The target is a DUF6301 family protein from Buchananella hordeovulneris, or possibly one domain of it. Its binding site spans several strands, nearby loops and a helical stretch, mixing charged side chains with nonpolar patches.

Target sequence: MNDFRILSSERCLALIRAWVHARWPLTLEQGVVIAKQLEWKPSNVRTNLFCSDLAEADEADSRMTVVDGMVLRVSFPLSSIADEEKAFTLMICELVEQVEELLVKEWGEPYRDADRSGIRSSQWELCSGVTVRISWDRTTADASVWSPELTALMKESGSGE

The starting design is a 63-residue helical minibinder: MTAEEIFEKIKIIYSGGDLESVLKLIKPNQSFLRHIFRKENDFDSKDFFDFFIVEVVKWKRKK

Structure prediction before any mutation:
């Protein structure tokens, strides 16, 4: 088993931008094309699962959440998962800062949250209706890109009720 | 509440057919649950959580 791995900020941006700039609404088939262009390896378990740069032992670490042939969300790691004893907080925070610095320049300030258990997140809702979320803690970082449909669903709040 | 407690509550509410309440629990907890299930390499819980999201979306489309 290899030690902790983490993507470059350039690679993180390439991944995020590929999904953000996809044509939404996105079909499963179109999502598979994007994943292959990103050099993710398809899983032999299911068509919506992939092995990213960070996958170990061909275990799928990236996924599309699919409903009726359409992609609701894509989820993928930005780092592997460190043992709690070896926490790589500085490397993870530096990556997230680098990625966020560039995304803030392009999309403005995210909504930032820190929930219980030390998990932090940054979220952008883009003009296209797509949401980008980055989440991290002491041991790992990951990202997701949400369809406009899922974004709208998650925005429905009690403030208008 | 722990991730396990929240997820059990979602399961119970879903079994009762109250998709609106499932959505209300998913919204504030989705990132927390997804992150925890990824860290624990809990493939089955990730799948079941995706299932709940899909079911809520289908329910909302019918309204």

The binder's third helix lies along the target's Ile119, Arg133, Asp137 and Asp142, and its fourth runs past Arg63, Val67 and Leu72. All structures here are predicted, and each effect comes from comparing computed interfaces, with nothing measured. Mutations are always in the binder, and each variant is compared with the parent sequence, the best design so far.

Q: Binder Gln30 hydrogen-bonds to the target's Arg73 and rests against Trp146 and Met154, while binder Ser31 hydrogen-bonds to Arg133. What does Q30I+S31N do?

A: The variant is expected to bind about as well as the parent sequence, which stays. Ile30 keeps only the contact with Met154, and Asn31 preserves the bond to Arg133. The mutations may each be neutral, or they may offset one another.

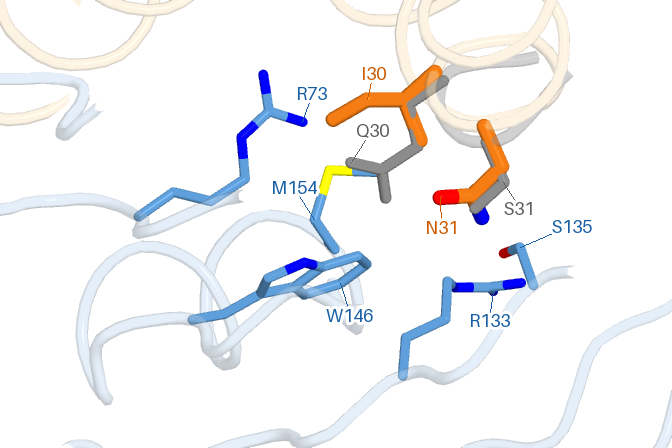
Q30I+S31N near the target's Arg73, Arg133, Trp146 and Met154, with old side chains gray, new ones orange and target residues blue. Each close-up shows one of several predicted models, with close polar atoms joined by dashes; the discussion ignores those that don't recur across predictions.

Q: In helix 4, Val56 grazes the target's Leu153 and Lys58 lies against its Val67. How does V56Y+K58D fare?

A: This is expected to be a much weaker binder, and it has no reliably predicted pose. The tyrosine may be too bulky, or the aspartate may be repelled by the target's Asp68, but the two effects cannot be separated.

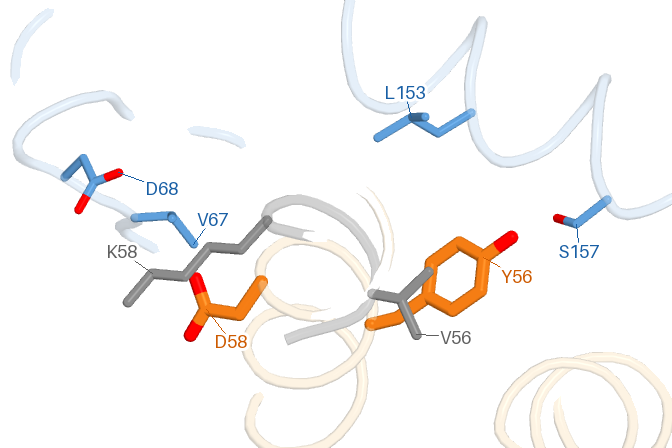
V56Y+K58D with the target's Val67, Asp68 and Leu153.

Q: Lys39 in helix 3 forms salt bridges with the target's Glu84 and Asp137, hydrogen-bonds to Thr139 and touches Thr140. What follows from K39R?

A: A stronger binder is expected, and K39R enters the parent sequence. Arg39 keeps the Asp137 salt bridge but gives up Glu84 and Thr139, while binder His35 gains a hydrogen bond to the target's Ser135. The contacts alone do not explain the gain, though arginine's broad, flat charged group may pair better with Asp137.

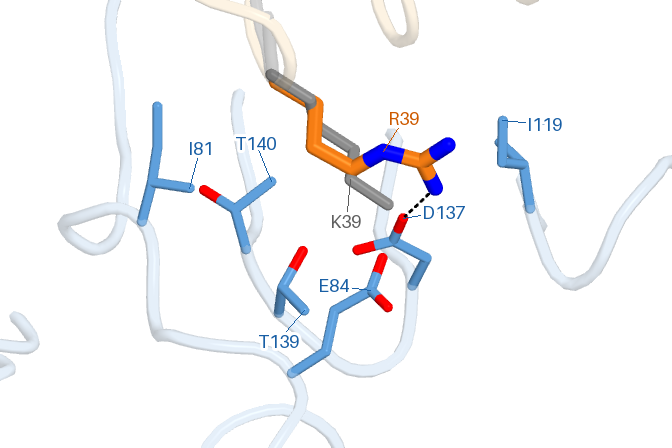
K39R with the target's Glu84, Asp137, Thr139 and Thr140.

Q: Binder Lys27 touches the target's Met154 and bonds to the backbone of Glu156. Binder Asp50 pairs with Arg63 and Arg73 and hydrogen-bonds to Thr65. What about K27E+D50E?

A: The pair is expected to make a far weaker binder. Glu27 finds a salt bridge with the target's Arg133 but loses the backbone bond. Glu50 merely rests against Arg63 and Thr65, without its salt bridges or hydrogen bond. The longer acid may overshoot its partners, although K27E could share the blame.

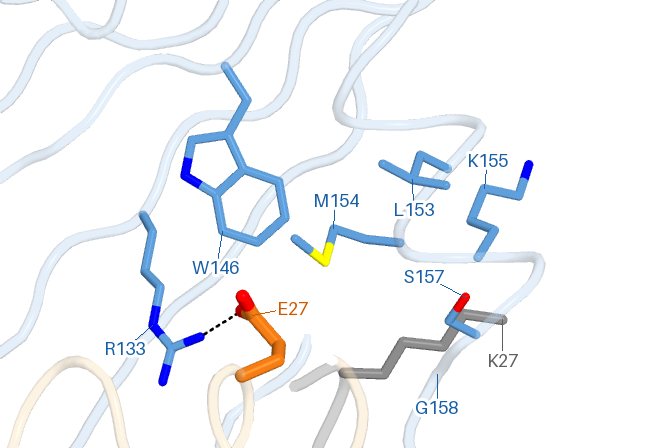
K27E with the target's Arg133, Trp146 and Met154.

Q: Binder Gln30 touches the target's Arg73, Trp146 and Met154. Binder Arg34 hydrogen-bonds to Ser75 and sits close to the like-charged Arg73. What comes of Q30I+R34S?

A: This variant is expected to be a stronger binder, so both mutations join K39R in the parent sequence. Ile30 lies against Trp146 and Met154, and Ser34 hydrogen-bonds to Arg73. Replacing charge repulsion with a hydrogen bond is a plausible benefit, and Q30I brought no gain alongside S31N. Still, neither mutation is tested alone.

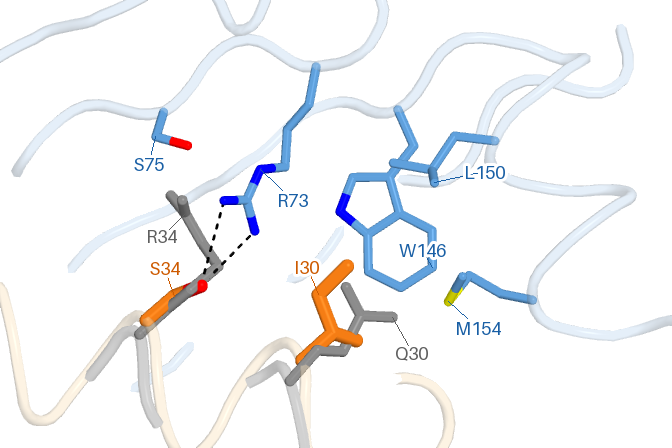
Q30I+R34S with the target's Arg73, Ser75, Trp146 and Met154.

Q: Binder Arg39 pairs with the target's Asp137 and leans on Thr140. What is the effect of R39F?

A: Expect a much weaker binder. Phe39 touches the target's Ile81 and Thr140, but the salt bridge is gone, as is the bond from binder His35 to Ser135. Lysine and arginine both pair with Asp137, so this position probably needs a positive charge more than extra nonpolar surface.

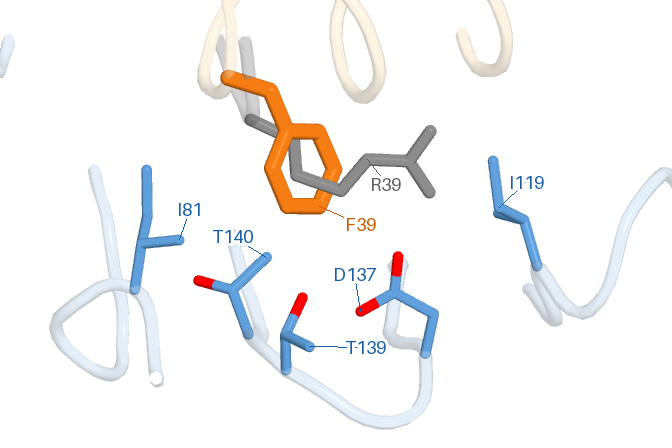
R39F with the target's Ile81, Asp137 and Thr140.

Q: Leu23 in helix 2 sits against the target's Leu153. How does the design respond to L23E?

A: It is expected to become a far weaker binder. Glu23 makes no lasting contact with the target, the pose moves, and binder Ile26, His35 and Arg38 each lose an interaction. A charge is a poor partner for leucine, and this nonpolar contact probably helps hold the binder in position.

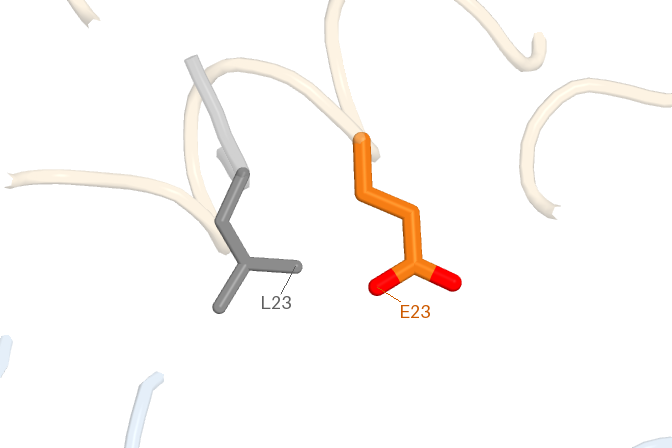
L23E, with the old binder overlaid on the new pose and no target residue near enough to draw.

Q: Val57 in helix 4 contacts the target's Leu72. What happens with V57G?

A: A much weaker binder is the prediction. The binder shifts, Gly57 only brushes the target's Leu153, and binder Lys58 leaves Val67. Glycine has no side chain to cover Leu72 and tends to loosen helices, and either could account for the loss.

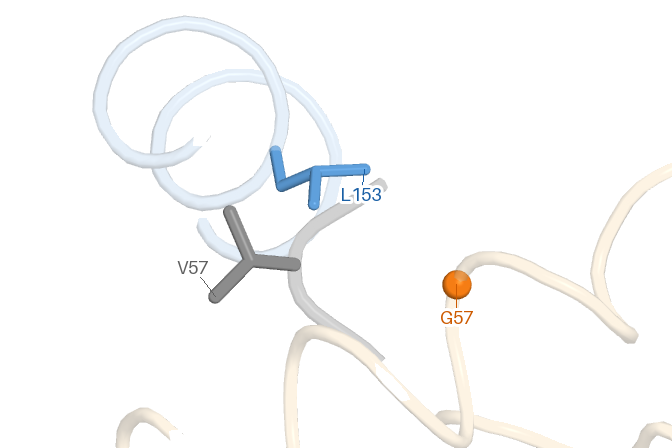
V57G near the target's Leu153, with the old binder overlaid on the new pose.

Q: Binder His35 lies against the target's Ile119 and Trp136 and hydrogen-bonds to Ser135, Asp137 and Asp142. Binder Arg61 touches Val67 and pairs with Asp68 and Glu149. Where does H35Y+R61Y lead?

A: It leads to what is expected to be a far weaker binder. Tyr35 makes extensive contact, including backbone bonds to Asp137 and Thr140, but no longer hydrogen-bonds to Ser135 or Asp142. Tyr61 trades its salt bridges for a bond to the Glu149 backbone. Lost pairing with the target's acids may matter at either position.

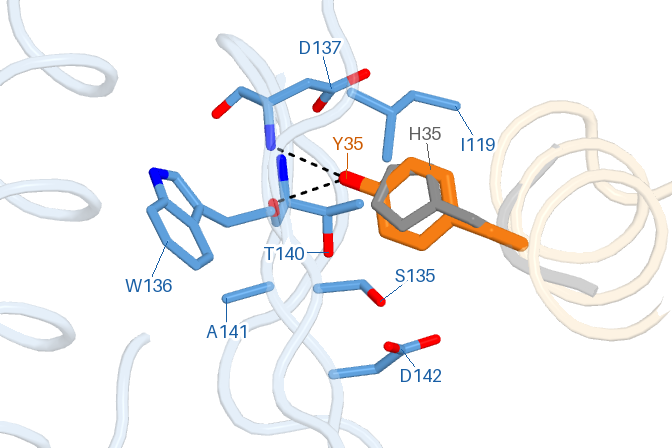
H35Y with the target's Ile119, Ser135, Asp137, Thr140 and Asp142.

Q: Binder Lys60 lies along the target's Leu153 and forms a salt bridge with Glu156. What does K60I do?

A: Predicted binding is essentially unchanged, and the parent sequence stays. Ile60 keeps the Leu153 contact without the salt bridge, suggesting that this charge pair adds little.

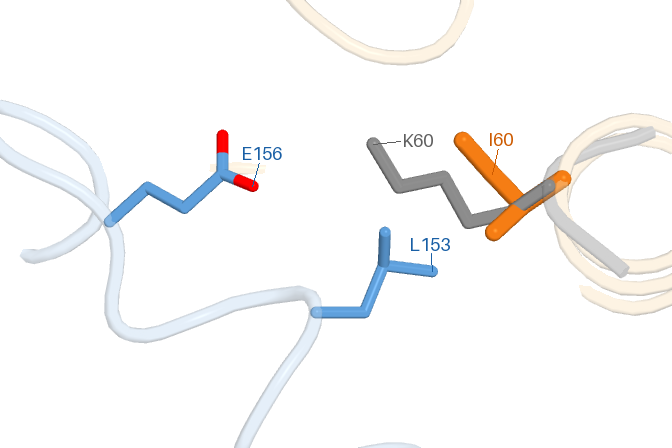
K60I with the target's Leu153 and Glu156.

Q: Binder Ser34 hydrogen-bonds to the target's Arg73. Binder Arg38 touches Pro77 and Ile81, bonds to Thr140 and the Ser79 backbone, and pairs with Asp142. How does S34E+R38H compare?

A: It is expected to be an equally good binder and is not kept. Glu34 gains salt bridges with the target's Arg73 and Arg133 but also approaches the like-charged Asp142. His38 retains the packing and the Thr140 bond, losing the salt bridge and the backbone bond. Gains and losses may cancel.

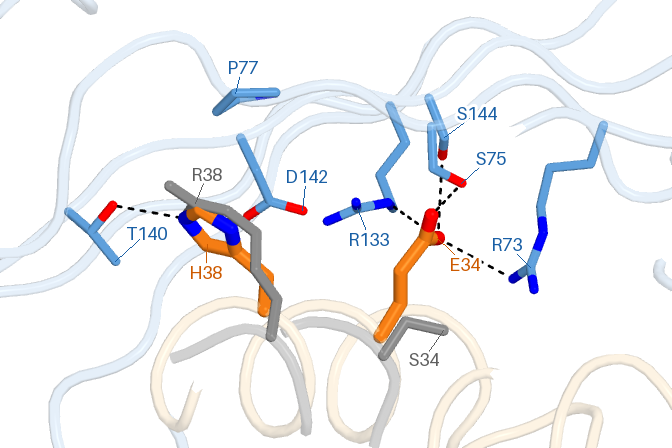
S34E+R38H with the target's Arg73, Pro77, Arg133, Thr140 and Asp142.

Q: Binder Asp50 bridges the target's Arg63 and Arg73 and hydrogen-bonds to Thr65. What is the result of D50I?

A: The variant is expected to be a much weaker binder, with no dependable pose. Isoleucine has a nonpolar side chain that can neither balance the arginines nor bond to the threonine. Together with the earlier D50E variant, this suggests that both the charge and the short reach of aspartate matter.

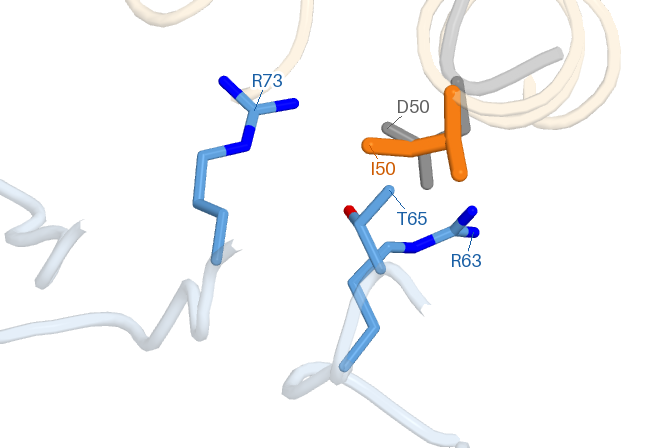
D50I overlaid on the earlier design's pose, with the target's Arg63, Thr65 and Arg73.

Q: Binder Lys46 sits against the target's Arg63, another positive residue. What about K46Q?

A: Neither a stronger nor a weaker binder is expected, so lysine remains. Gln46 replaces the like-charge contact with a hydrogen bond to Arg63. The repulsion may have been mild, since a flexible lysine can turn its charge toward water.

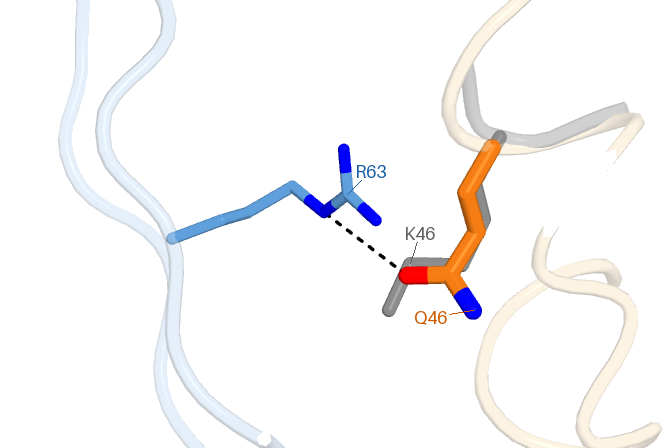
K46Q with the target's Arg63.

Q: Asn29, in the binder's loop before helix 3, hydrogen-bonds to the target's Arg116. How does N29Q fare?

A: This one is expected to be a weaker binder. Gln29 still bonds to Arg116, but the backbone of binder Pro28 no longer does. The longer side chain may hold the arginine where it cannot reach both partners.

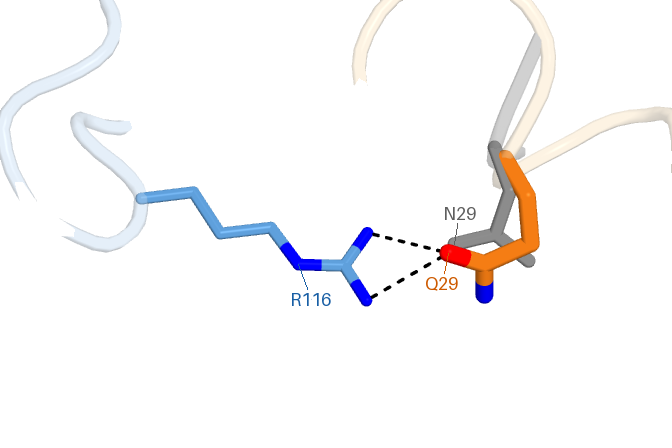
N29Q with the target's Arg116.

Q: Ile53 in helix 4 makes only glancing contact with the target's Leu72, Arg73 and Leu150. What follows from I53L?

A: The expectation is a comparable binder, and the parent sequence is unchanged. Leu53 settles against Leu72 and Leu150, and binder Lys58 gains a salt bridge with the target's Asp68. The contacts do not explain why these additions bring no gain.

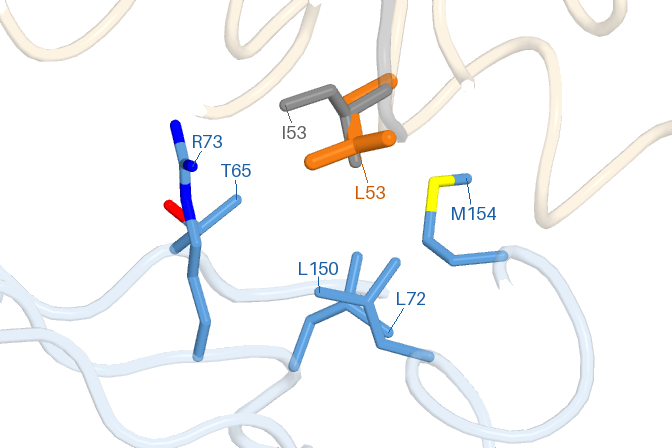
I53L with the target's Leu72, Arg73 and Leu150.

Q: Pro28, in the binder's loop, hydrogen-bonds through its backbone to the target's Arg116. What comes of P28F?

A: Binding is predicted to stay about level, so proline is retained. Phe28 keeps the backbone bond and adds side-chain contact with Arg116. A backbone bond needs no particular side chain, which may explain the tolerance.

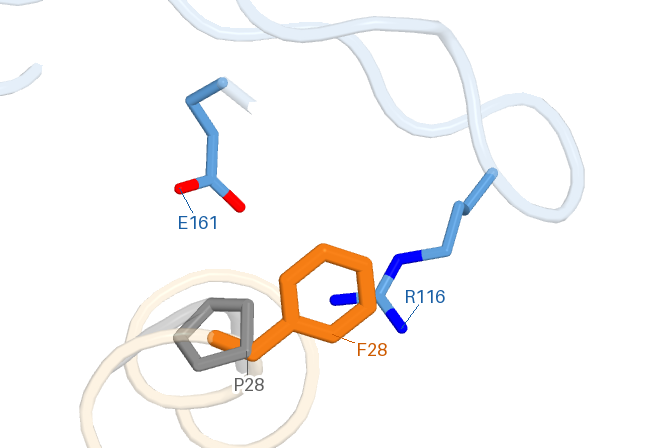
P28F with the target's Arg116 and Glu161.

Q: Binder Lys46 still lies beside the target's Arg63. What is the effect of K46L?

A: An equivalent binder is expected, and the mutation is not carried forward. Leu46 rests on Arg63, while binder Arg38 leaves the target's Ile81 and moves its backbone bond from Ser79 to Ala141. With lysine, glutamine and leucine faring alike, position 46 appears permissive.

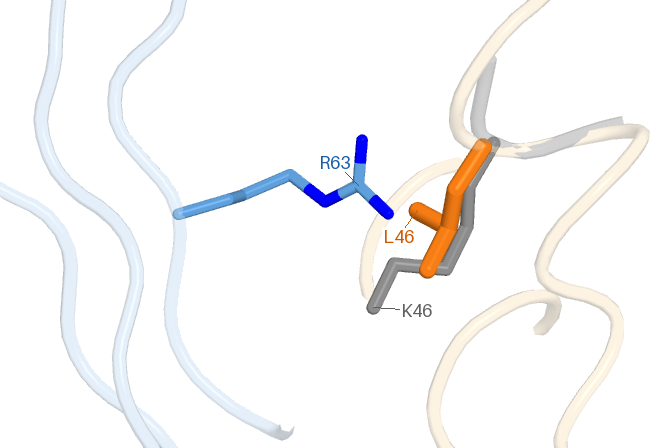
K46L with the target's Arg63.

Q: Binder Arg38 reaches the target's Pro77, Ser79, Ile81, Thr140 and Asp142, the last through a salt bridge. What happens with R38I?

A: The variant is expected to bind much like the parent sequence, which stays. Ile38 only touches Asp142, while binder His35 and Phe43 pick up contacts with the target's Thr140 and Leu49. These may compensate, or the arginine's network may contribute less than it appears to.

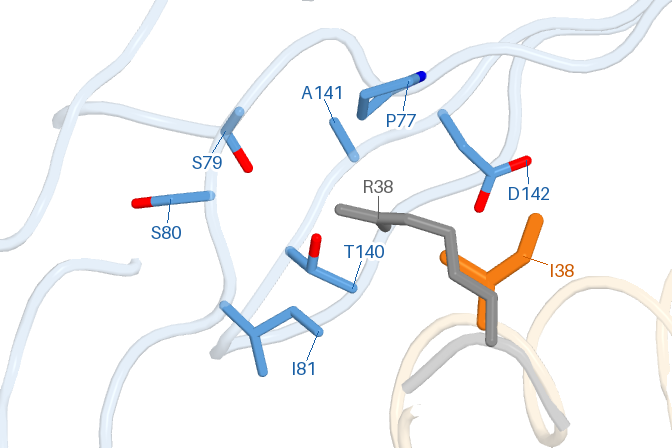
R38I with the target's Pro77, Ser79, Ile81, Thr140 and Asp142.

Q: Binder Ile30 lies against the target's Trp146 and Met154, and binder Ile53 skims Leu72, Arg73 and Leu150. What does I30H+I53T do?

A: A far weaker binder is expected, and its pose cannot be placed with confidence. Both mutations put polar groups near nonpolar target surface. Position 30 did accommodate glutamine, however, so histidine's shape or the loss of nonpolar bulk at 53 may be responsible.

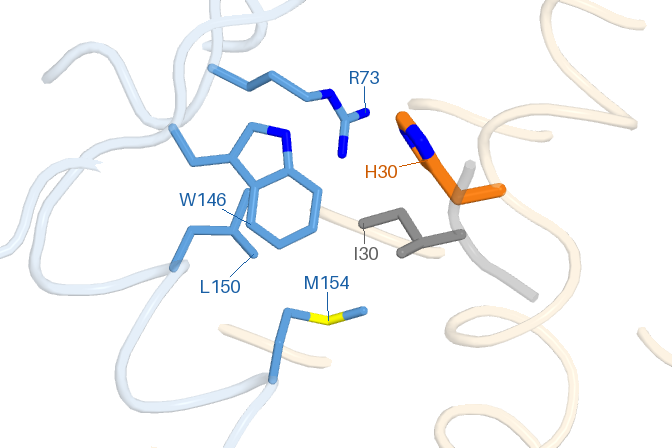
I30H with the target's Arg73, Trp146, Leu150 and Met154.

The best design overall carries Q30I+R34S+K39R. It is expected to be a much stronger binder than the starting design, and its interface is predicted with confidence.

Final sequence: MTAEEIFEKIKIIYSGGDLESVLKLIKPNISFLSHIFRRENDFDSKDFFDFFIVEVVKWKRKK

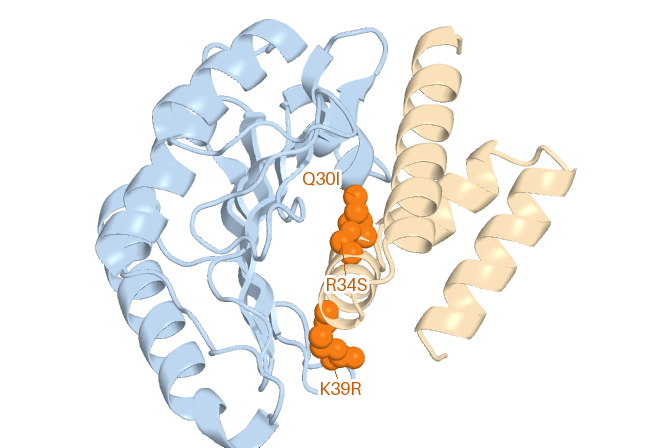
The final complex, with the target pale blue, the binder pale orange and side chains that differ from the start as orange spheres.

For this target, the predictions favor a binder with a few well-placed charges and nonpolar anchors. The clearest charge preferences are aspartate at binder position 50, facing the target's Arg63 and Arg73, and a positive residue at 39, preferably arginine, facing Asp137. The anchors are Leu23 on the target's Leu153 and Val57 on its Leu72. In the binder's loop, asparagine is favored over glutamine at 29, beside the target's Arg116.

Evidence from paired mutations is less certain. It supports isoleucine at binder position 30, against the target's Trp146 and Met154, and serine in place of arginine at 34, beside Arg73. It also argues for keeping His35 and Arg61 near the target's acids, and isoleucine or leucine at 53. Binder positions 28, 38, 46 and 60 tolerate the replacements tried.

The predictions disfavor charging or removing the nonpolar anchors and putting nonpolar residues at 39 or 50. They also give little reason to add contacts for their own sake, since several variants gain them with no improvement in expected binding.